# Reading a nanobody interface on a CdiI immunity protein

The surface covered by this nanobody is a patchwork of helix and loop, with acidic side chains, exposed backbone and several aromatic rings. It belongs to a CdiI immunity protein domain-containing protein from Cytophagales, and the sequence shown may be just one domain. All structures and outcomes here come from computation, not from experiment.

Target: MSLEEQHPSLFQFFAGYFPEADLDGLTDVEVVADFKKKNPQQVVQETQTALKKIPKEDSVLQEIANEANRYFETTEDAWQWVQMIRVELEK

Starting nanobody: QVQLAESGGGLVQPGGSLRLSCSASGGNFTINYWGWYRQAPGKQRELVASIRRGKIETTNYADSVKGRFTISRDNVEKRVYLEMNNLKPEDTAVYYCNAEHLAQLYWGQGTQVTVSS

A model of the two together, with the target as the first chain:
Amino acid sequence: MSLEEQHPSLFQFFAGYFPEADLDGLTDVEVVADFKKKNPQQVVQETQTALKKIPKEDSVLQEIANEANRYFETTEDAWQWVQMIRVELEK
Amino acid sequence: QVQLAESGGGLVQPGGSLRLSCSASGGNFTINYWGWYRQAPGKQRELVASIRRGKIETTNYADSVKGRFTISRDNVEKRVYLEMNNLKPEDTAVYYCNAEHLAQLYWGQGTQVTVSS
């Protein structure tokens, strides 16, 4: 099952905000800030909750990385990236 | 801890060229985002150029430097470069190297570029 099917809010977050931001030279920190500005608190909270449910499984993490157009050498790096995105979102 | 060090700044005449370099030390990982920012006296820091590693490498340039500046990287040596050609007085600023690793930002101390006749 795809990320879009299981977690549509996460798909919109990663696929909708991250690849396009590269055209503007944004850091991931800036992408998260932009997402928080453009969305009501309920949407931000839904995304936070969904991020907490992501399992530490390579296939899931690779799909997230692909949708975001990000590269991670290891499953551990991809996992740590997701955790740091969650932390940044909660600030 | 990741530490960034810039080099290559200096005084140059209008129309001249400089090559900035930035190296990362500390940590055993590949940096996937590099940025060059600059700040002139009394102005806000601005993005000059960036390069991001993804499935497709993406570069971005401020409109004021397009066609004159080129960003490039060396993943093996953890370095980023900024080739600056046809320099103008308005390019005078402190240039900062920026790196992002796992949604955390690191900054260098800056290197001065002065373009004056």

Residues are numbered sequentially along each chain, without an antibody numbering scheme. Each round makes one replacement in the best design so far.

## Round 1: E100N

Binder Glu100, in CDR3, lies against target Thr27 and Asp28 and hydrogen-bonds to the backbone of Asp28 and Val29, despite sharing the charge of Asp28. The binder bearing E100N is predicted to engage the target far less tightly than the starting design does.

The variant has no reliable placement on the target. Glutamate's reach to the backbone probably matters more than relief from charge repulsion. Glu100 stays.

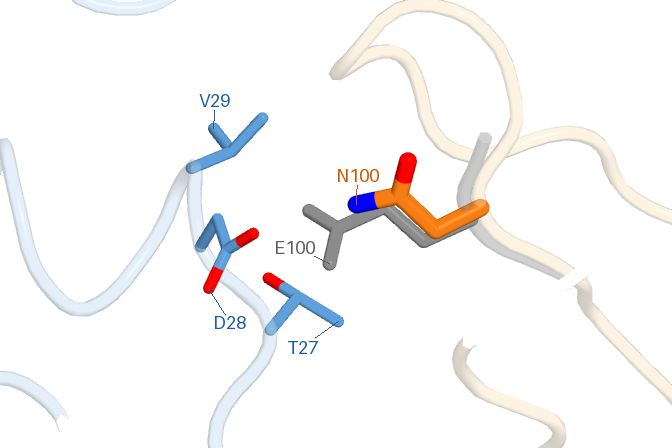
E100N, overlaid on the earlier pose near target Thr27, Asp28 and Val29, with the old side chain gray, the new one orange and target residues blue. Each close-up shows one of several predicted models, with close polar atoms joined by dashes; a bond that most other predictions lack is treated as absent in the text.

## Round 2: N32D

Binder Asn32, in CDR1, hydrogen-bonds to the backbone of target Tyr71. With N32D, the modelled hold on the target tightens.

Aspartate only grazes Tyr71, and binder Arg52 loses its hydrogen bond to the backbone of target Leu26, so the contacts do not explain the gain. N32D is carried forward.

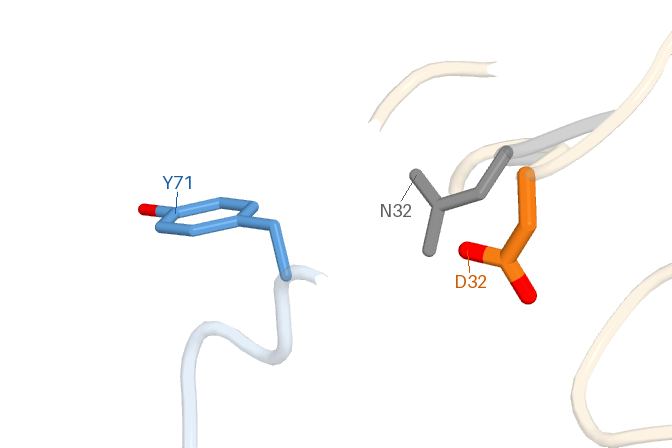
N32D beside target Tyr71.

## Round 3: R52S

Binder Arg52, in CDR2, forms salt bridges with target Asp22 and Asp28 and rests against the like-charged Arg70. In terms of predicted binding, R52S is a long step backward from the best design so far.

No dependable binding arrangement emerges. Serine is short and neutral, so it presumably cannot link the aspartates as arginine does. Arg52 is retained.

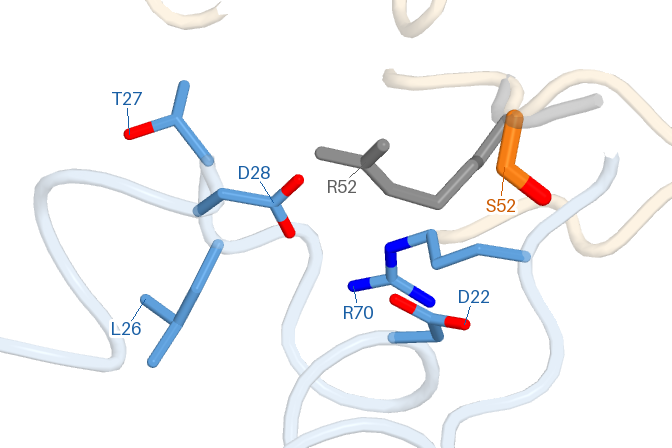
R52S, overlaid on the earlier pose, with target Asp22, Leu26, Thr27, Asp28 and Arg70.

## Round 4: Y33L

Binder Tyr33, in CDR1, hydrogen-bonds to the backbone of target Gly25 and lies along Gly25, Leu26 and Thr27. Relative to the best design so far, Y33L probably binds worse in the model.

Leucine touches only Thr27, while binder Lys55 gains a contact with target Asn66. The likely cost is a shorter side chain with no polar tip to offer Gly25. Tyrosine stays.

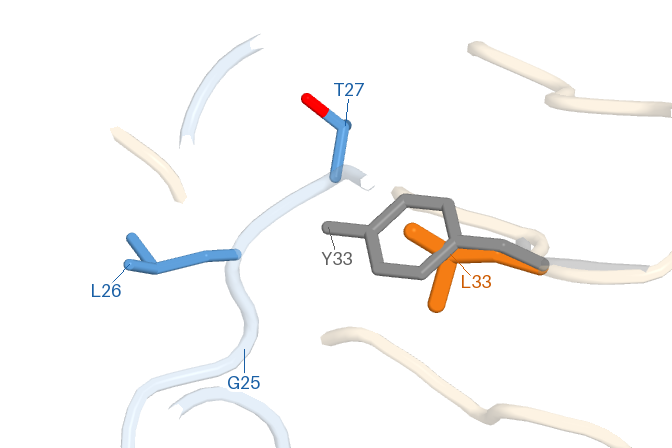
Y33L beside target Gly25, Leu26 and Thr27.

## Round 5: I56G

Binder Ile56, in CDR2, hydrogen-bonds through its own backbone to target Asn69. The binder bearing I56G is expected to engage the target about as tightly as the best design so far does.

Glycine makes no lasting contact, which suggests that neither the isoleucine side chain nor this bond contributes much on its own. The replacement is not kept.

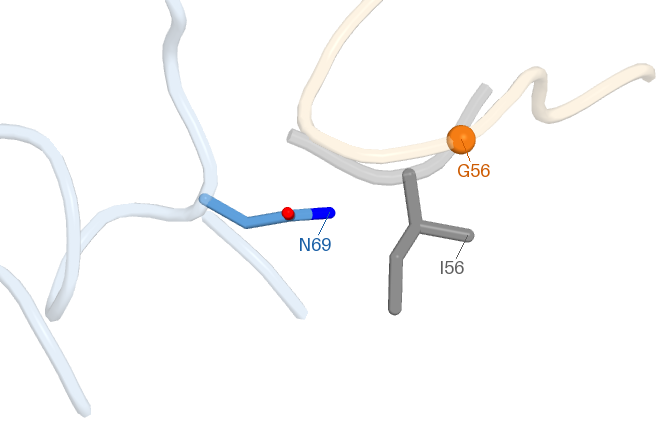
I56G near target Asn69.

## Round 6: R53Q

Binder Arg53, in CDR2, leans on target Tyr71 and forms a salt bridge with Glu73. With R53Q, the computed hold on the target is essentially unchanged.

Glutamine keeps the ring contact without the salt bridge, and binder Ala103 gains contact with target Met84. The charge pair may be dispensable, or the new contact may offset its loss. Arg53 remains.

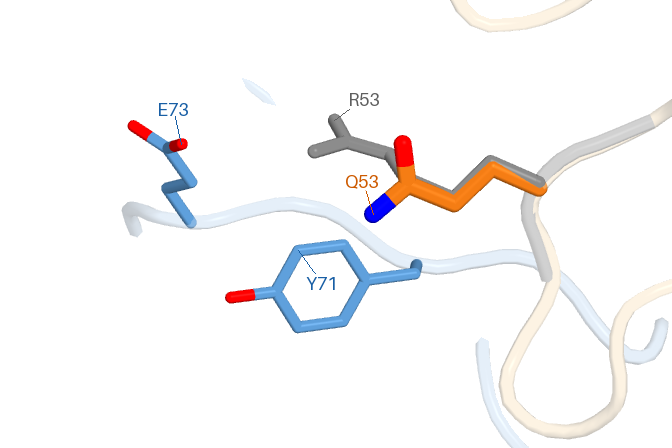
R53Q with target Tyr71 and Glu73.

## Round 7: H101R

Binder His101, in CDR3, has no persistent contact with the target. In terms of predicted binding, H101R is an improvement over the best design so far.

Arginine forms a salt bridge with Asp77 on a target helix, and binder Ala103 meets target Met84. Longer than histidine and dependably positive, arginine probably helps by reaching an acid that the binder had left unpaired. H101R joins N32D.

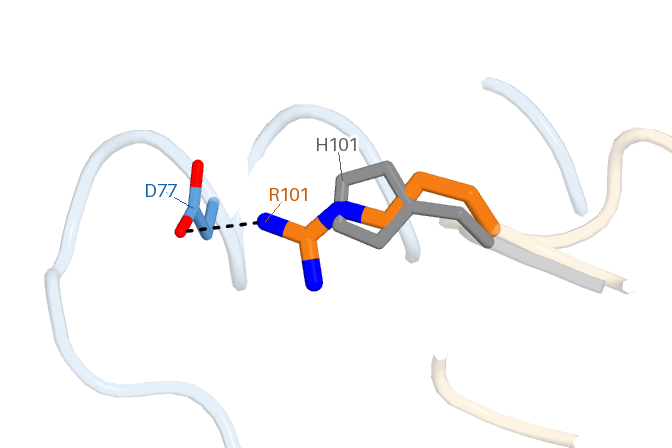
H101R beside target Asp77.

## Round 8: Y33R

Binder Tyr33 now touches target Gly25 and Thr27, still hydrogen-bonding to the Gly25 backbone. Relative to the best design so far, Y33R is predicted to bind better.

Arginine preserves that bond and lies along Leu26 and Thr27. Binder Arg52 regains its bond to the Leu26 backbone, and binder Thr58 and Asn60 settle against target Leu23. In exchange, CDR3 loses contacts with target Val29 and, through Ala103, with Met84.

Tyrosine and arginine both offer reach and a hydrogen-bond donor, which leucine lacks, and positive charge may further suit this acidic stretch. Y33R is carried forward.

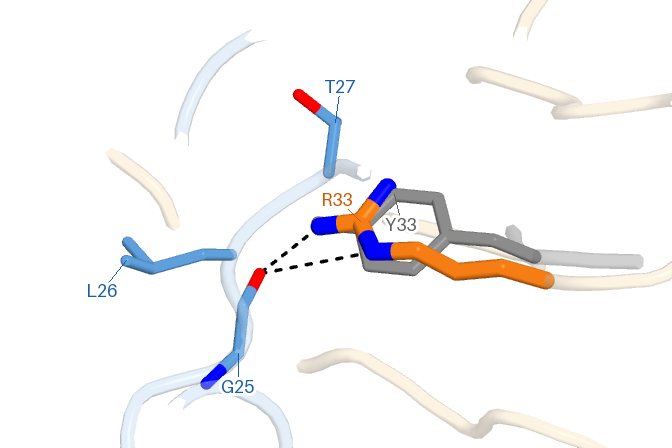
Y33R alongside target Gly25, Leu26 and Thr27.

## Round 9: I56H

Binder Ile56 still meets target Asn69 through a backbone hydrogen bond. The binder bearing I56H is predicted to engage the target about as tightly as the best design so far does.

Histidine makes the same bond. Together with the glycine result, this suggests that the side chain here matters little. Isoleucine stays.

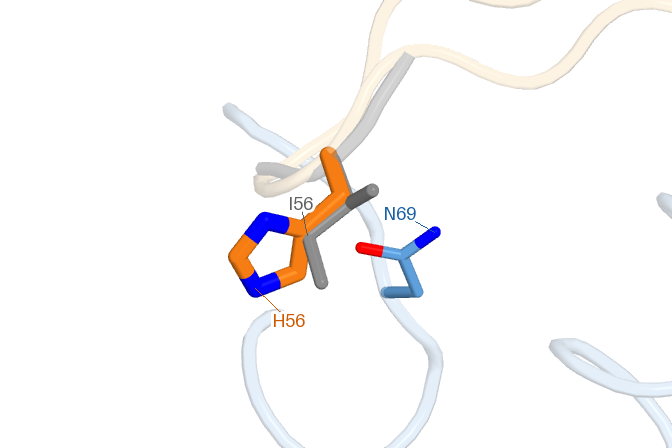
I56H near target Asn69.

## Round 10: G54L

Binder Gly54, in CDR2, just brushes target Asn69, Arg70 and Tyr71. With G54L, the modelled hold on the target loosens sharply.

Leucine contacts target Asp22 and Asn69, but the backbones of binder Lys55 and Ile56 lose their bonds to Asn69, and binder Thr58 leaves Asp22. The added bulk, or the loss of glycine's flexibility, probably displaces the loop. Gly54 is retained.

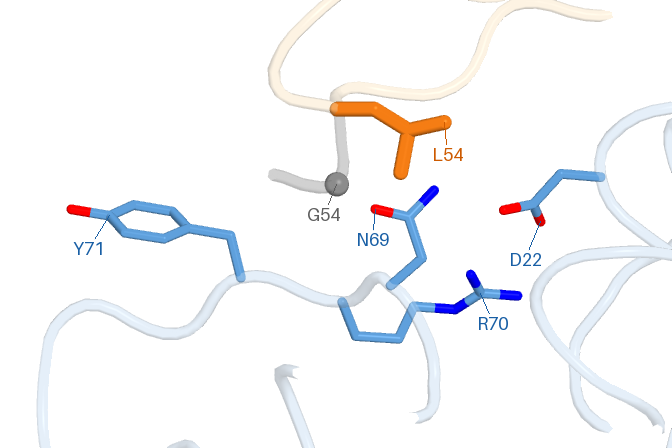
G54L among target Asp22, Asn69, Arg70 and Tyr71.

## Round 11: R101N

Binder Arg101 forms the salt bridge with target Asp77. In terms of computed binding, R101N is a large step backward from the best design so far.

Asparagine finds no stable partner, and a new contact between binder Arg52 and target Asp22 does not compensate. Like histidine, it seems to lack the length and charge needed here. Arg101 stays.

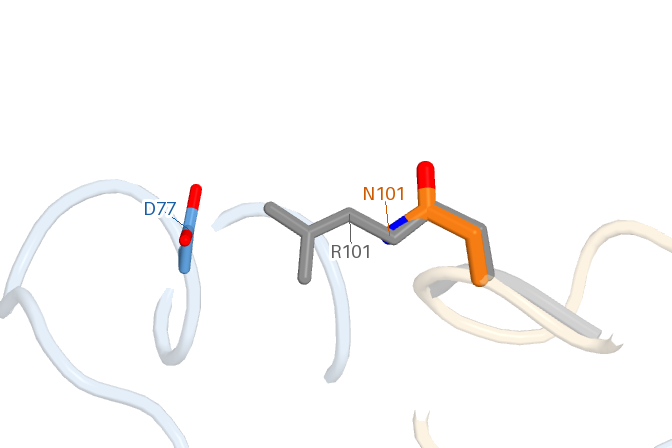
R101N near target Asp77.

## Round 12: T30N

Binder Thr30, in CDR1, makes only glancing contact with target Glu73. Relative to the best design so far, T30N probably binds about the same in the model.

Asparagine hydrogen-bonds to Glu73. Such a bond may merely replace bonds to water, leaving little net benefit. The replacement is not kept.

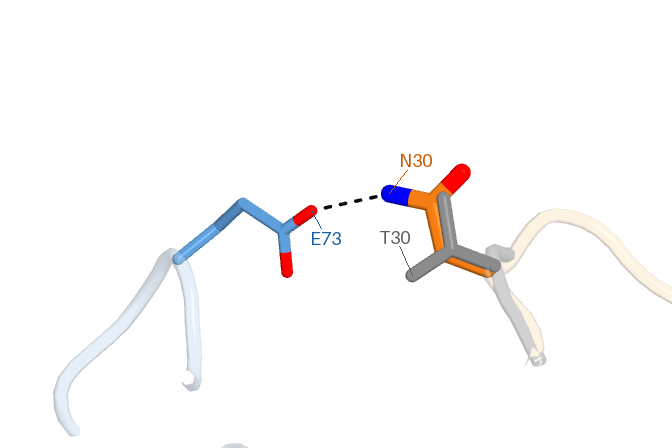
T30N beside target Glu73.

## Round 13: K55M

Binder Lys55, in CDR2, hydrogen-bonds to target Asn66 and, through its backbone, to Asn69. The binder bearing K55M is expected to engage the target about as tightly as the best design so far does.

Methionine keeps the backbone bond and trades Asn66 for contact with the ring of target Tyr71. The polar and nonpolar contacts appear to be of similar value. Lys55 remains.

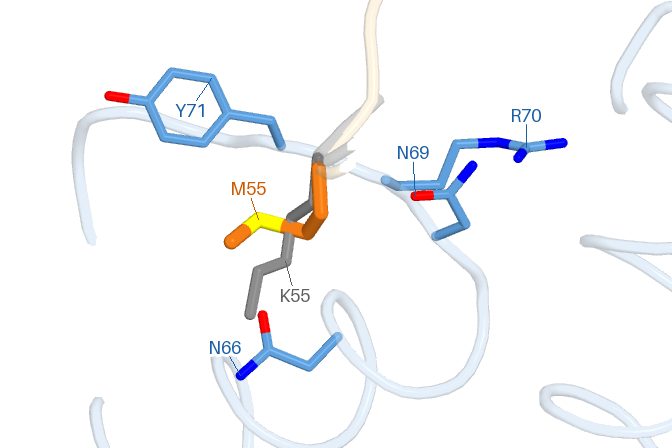
K55M with target Asn66, Asn69, Arg70 and Tyr71.

## Round 14: R52P

Binder Arg52 bridges target Asp22 and Asp28, hydrogen-bonds to the Leu26 backbone and lies against Arg70. With R52P, the predicted hold on the target loosens greatly.

The variant cannot be placed with any certainty. Proline may strain the backbone, but serine also fares badly, so the loss of arginine's charge and reach is the simpler explanation. Arg52 stays.

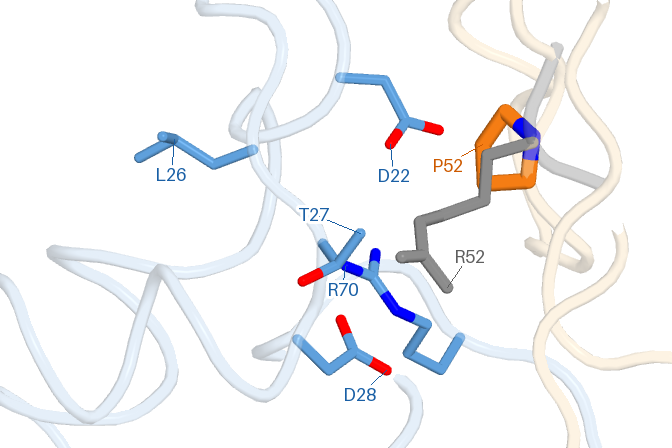
R52P with target Asp22, Leu26, Thr27, Asp28 and Arg70.

## Round 15: D32Y

Binder Asp32 sits in light contact with target Tyr71 and Phe72. In terms of modelled binding, D32Y is a major step backward from the best design so far.

No trustworthy complex results. Since both asparagine and aspartate fit, a large ring may simply lack room beside the target's own rings. Asp32 is retained.

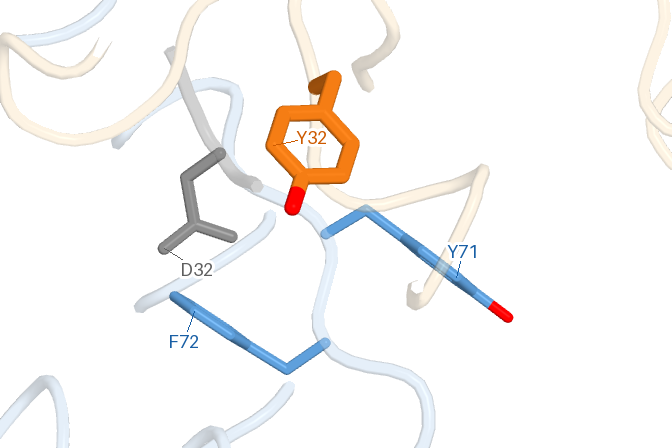
D32Y beside target Tyr71 and Phe72.

## Round 16: R101G

Binder Arg101 remains paired with target Asp77. Relative to the best design so far, R101G is predicted to bind far worse.

Glycine makes no sustained contact and may also loosen CDR3. Histidine, asparagine and glycine all miss Asp77 and all trail arginine, which points to the salt bridge as the advantage. Arg101 stays.

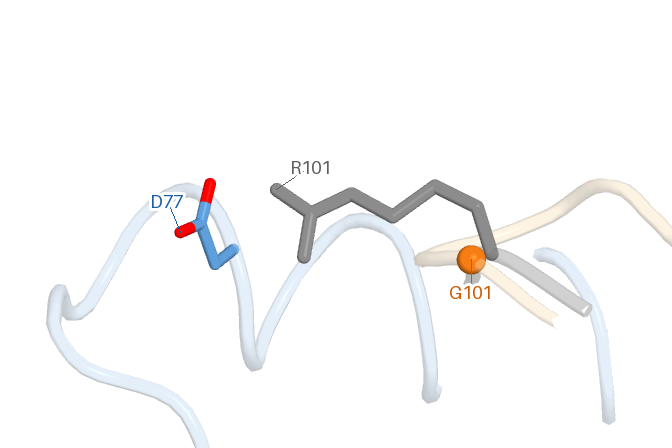
R101G near target Asp77.

## The resulting design

The best design overall carries N32D/Y33R/H101R. It is predicted to bind far better than the starting nanobody, and its interface is modelled with confidence.

Final nanobody: QVQLAESGGGLVQPGGSLRLSCSASGGNFTIDRWGWYRQAPGKQRELVASIRRGKIETTNYADSVKGRFTISRDNVEKRVYLEMNNLKPEDTAVYYCNAERLAQLYWGQGTQVTVSS

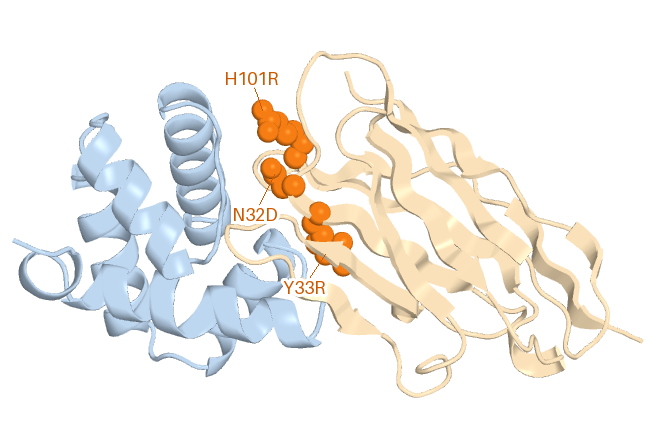
The whole final complex, with the target pale blue, the binder pale orange and the side chains that differ from the start as orange spheres.

## What this target wants from a binder

The predictions favor long side chains that reach the target's acids and exposed backbone. On the binder, that means Arg52 for target Asp22 and Asp28, Arg101 for Asp77, and Arg33 for the stretch from Gly25 to Thr27. Glutamate is preferred to asparagine at binder position 100, where it reaches the Asp28 backbone despite the like charge.

They also favor small residues where space seems limited: glycine at binder position 54 and aspartate at 32. Binder positions 30, 53, 55 and 56 tolerate the replacements tried, with no clear gain.

The changes to avoid, by these predictions, are shorter, neutral side chains at binder positions 33, 52, 100 and 101, and added bulk at 32 or 54.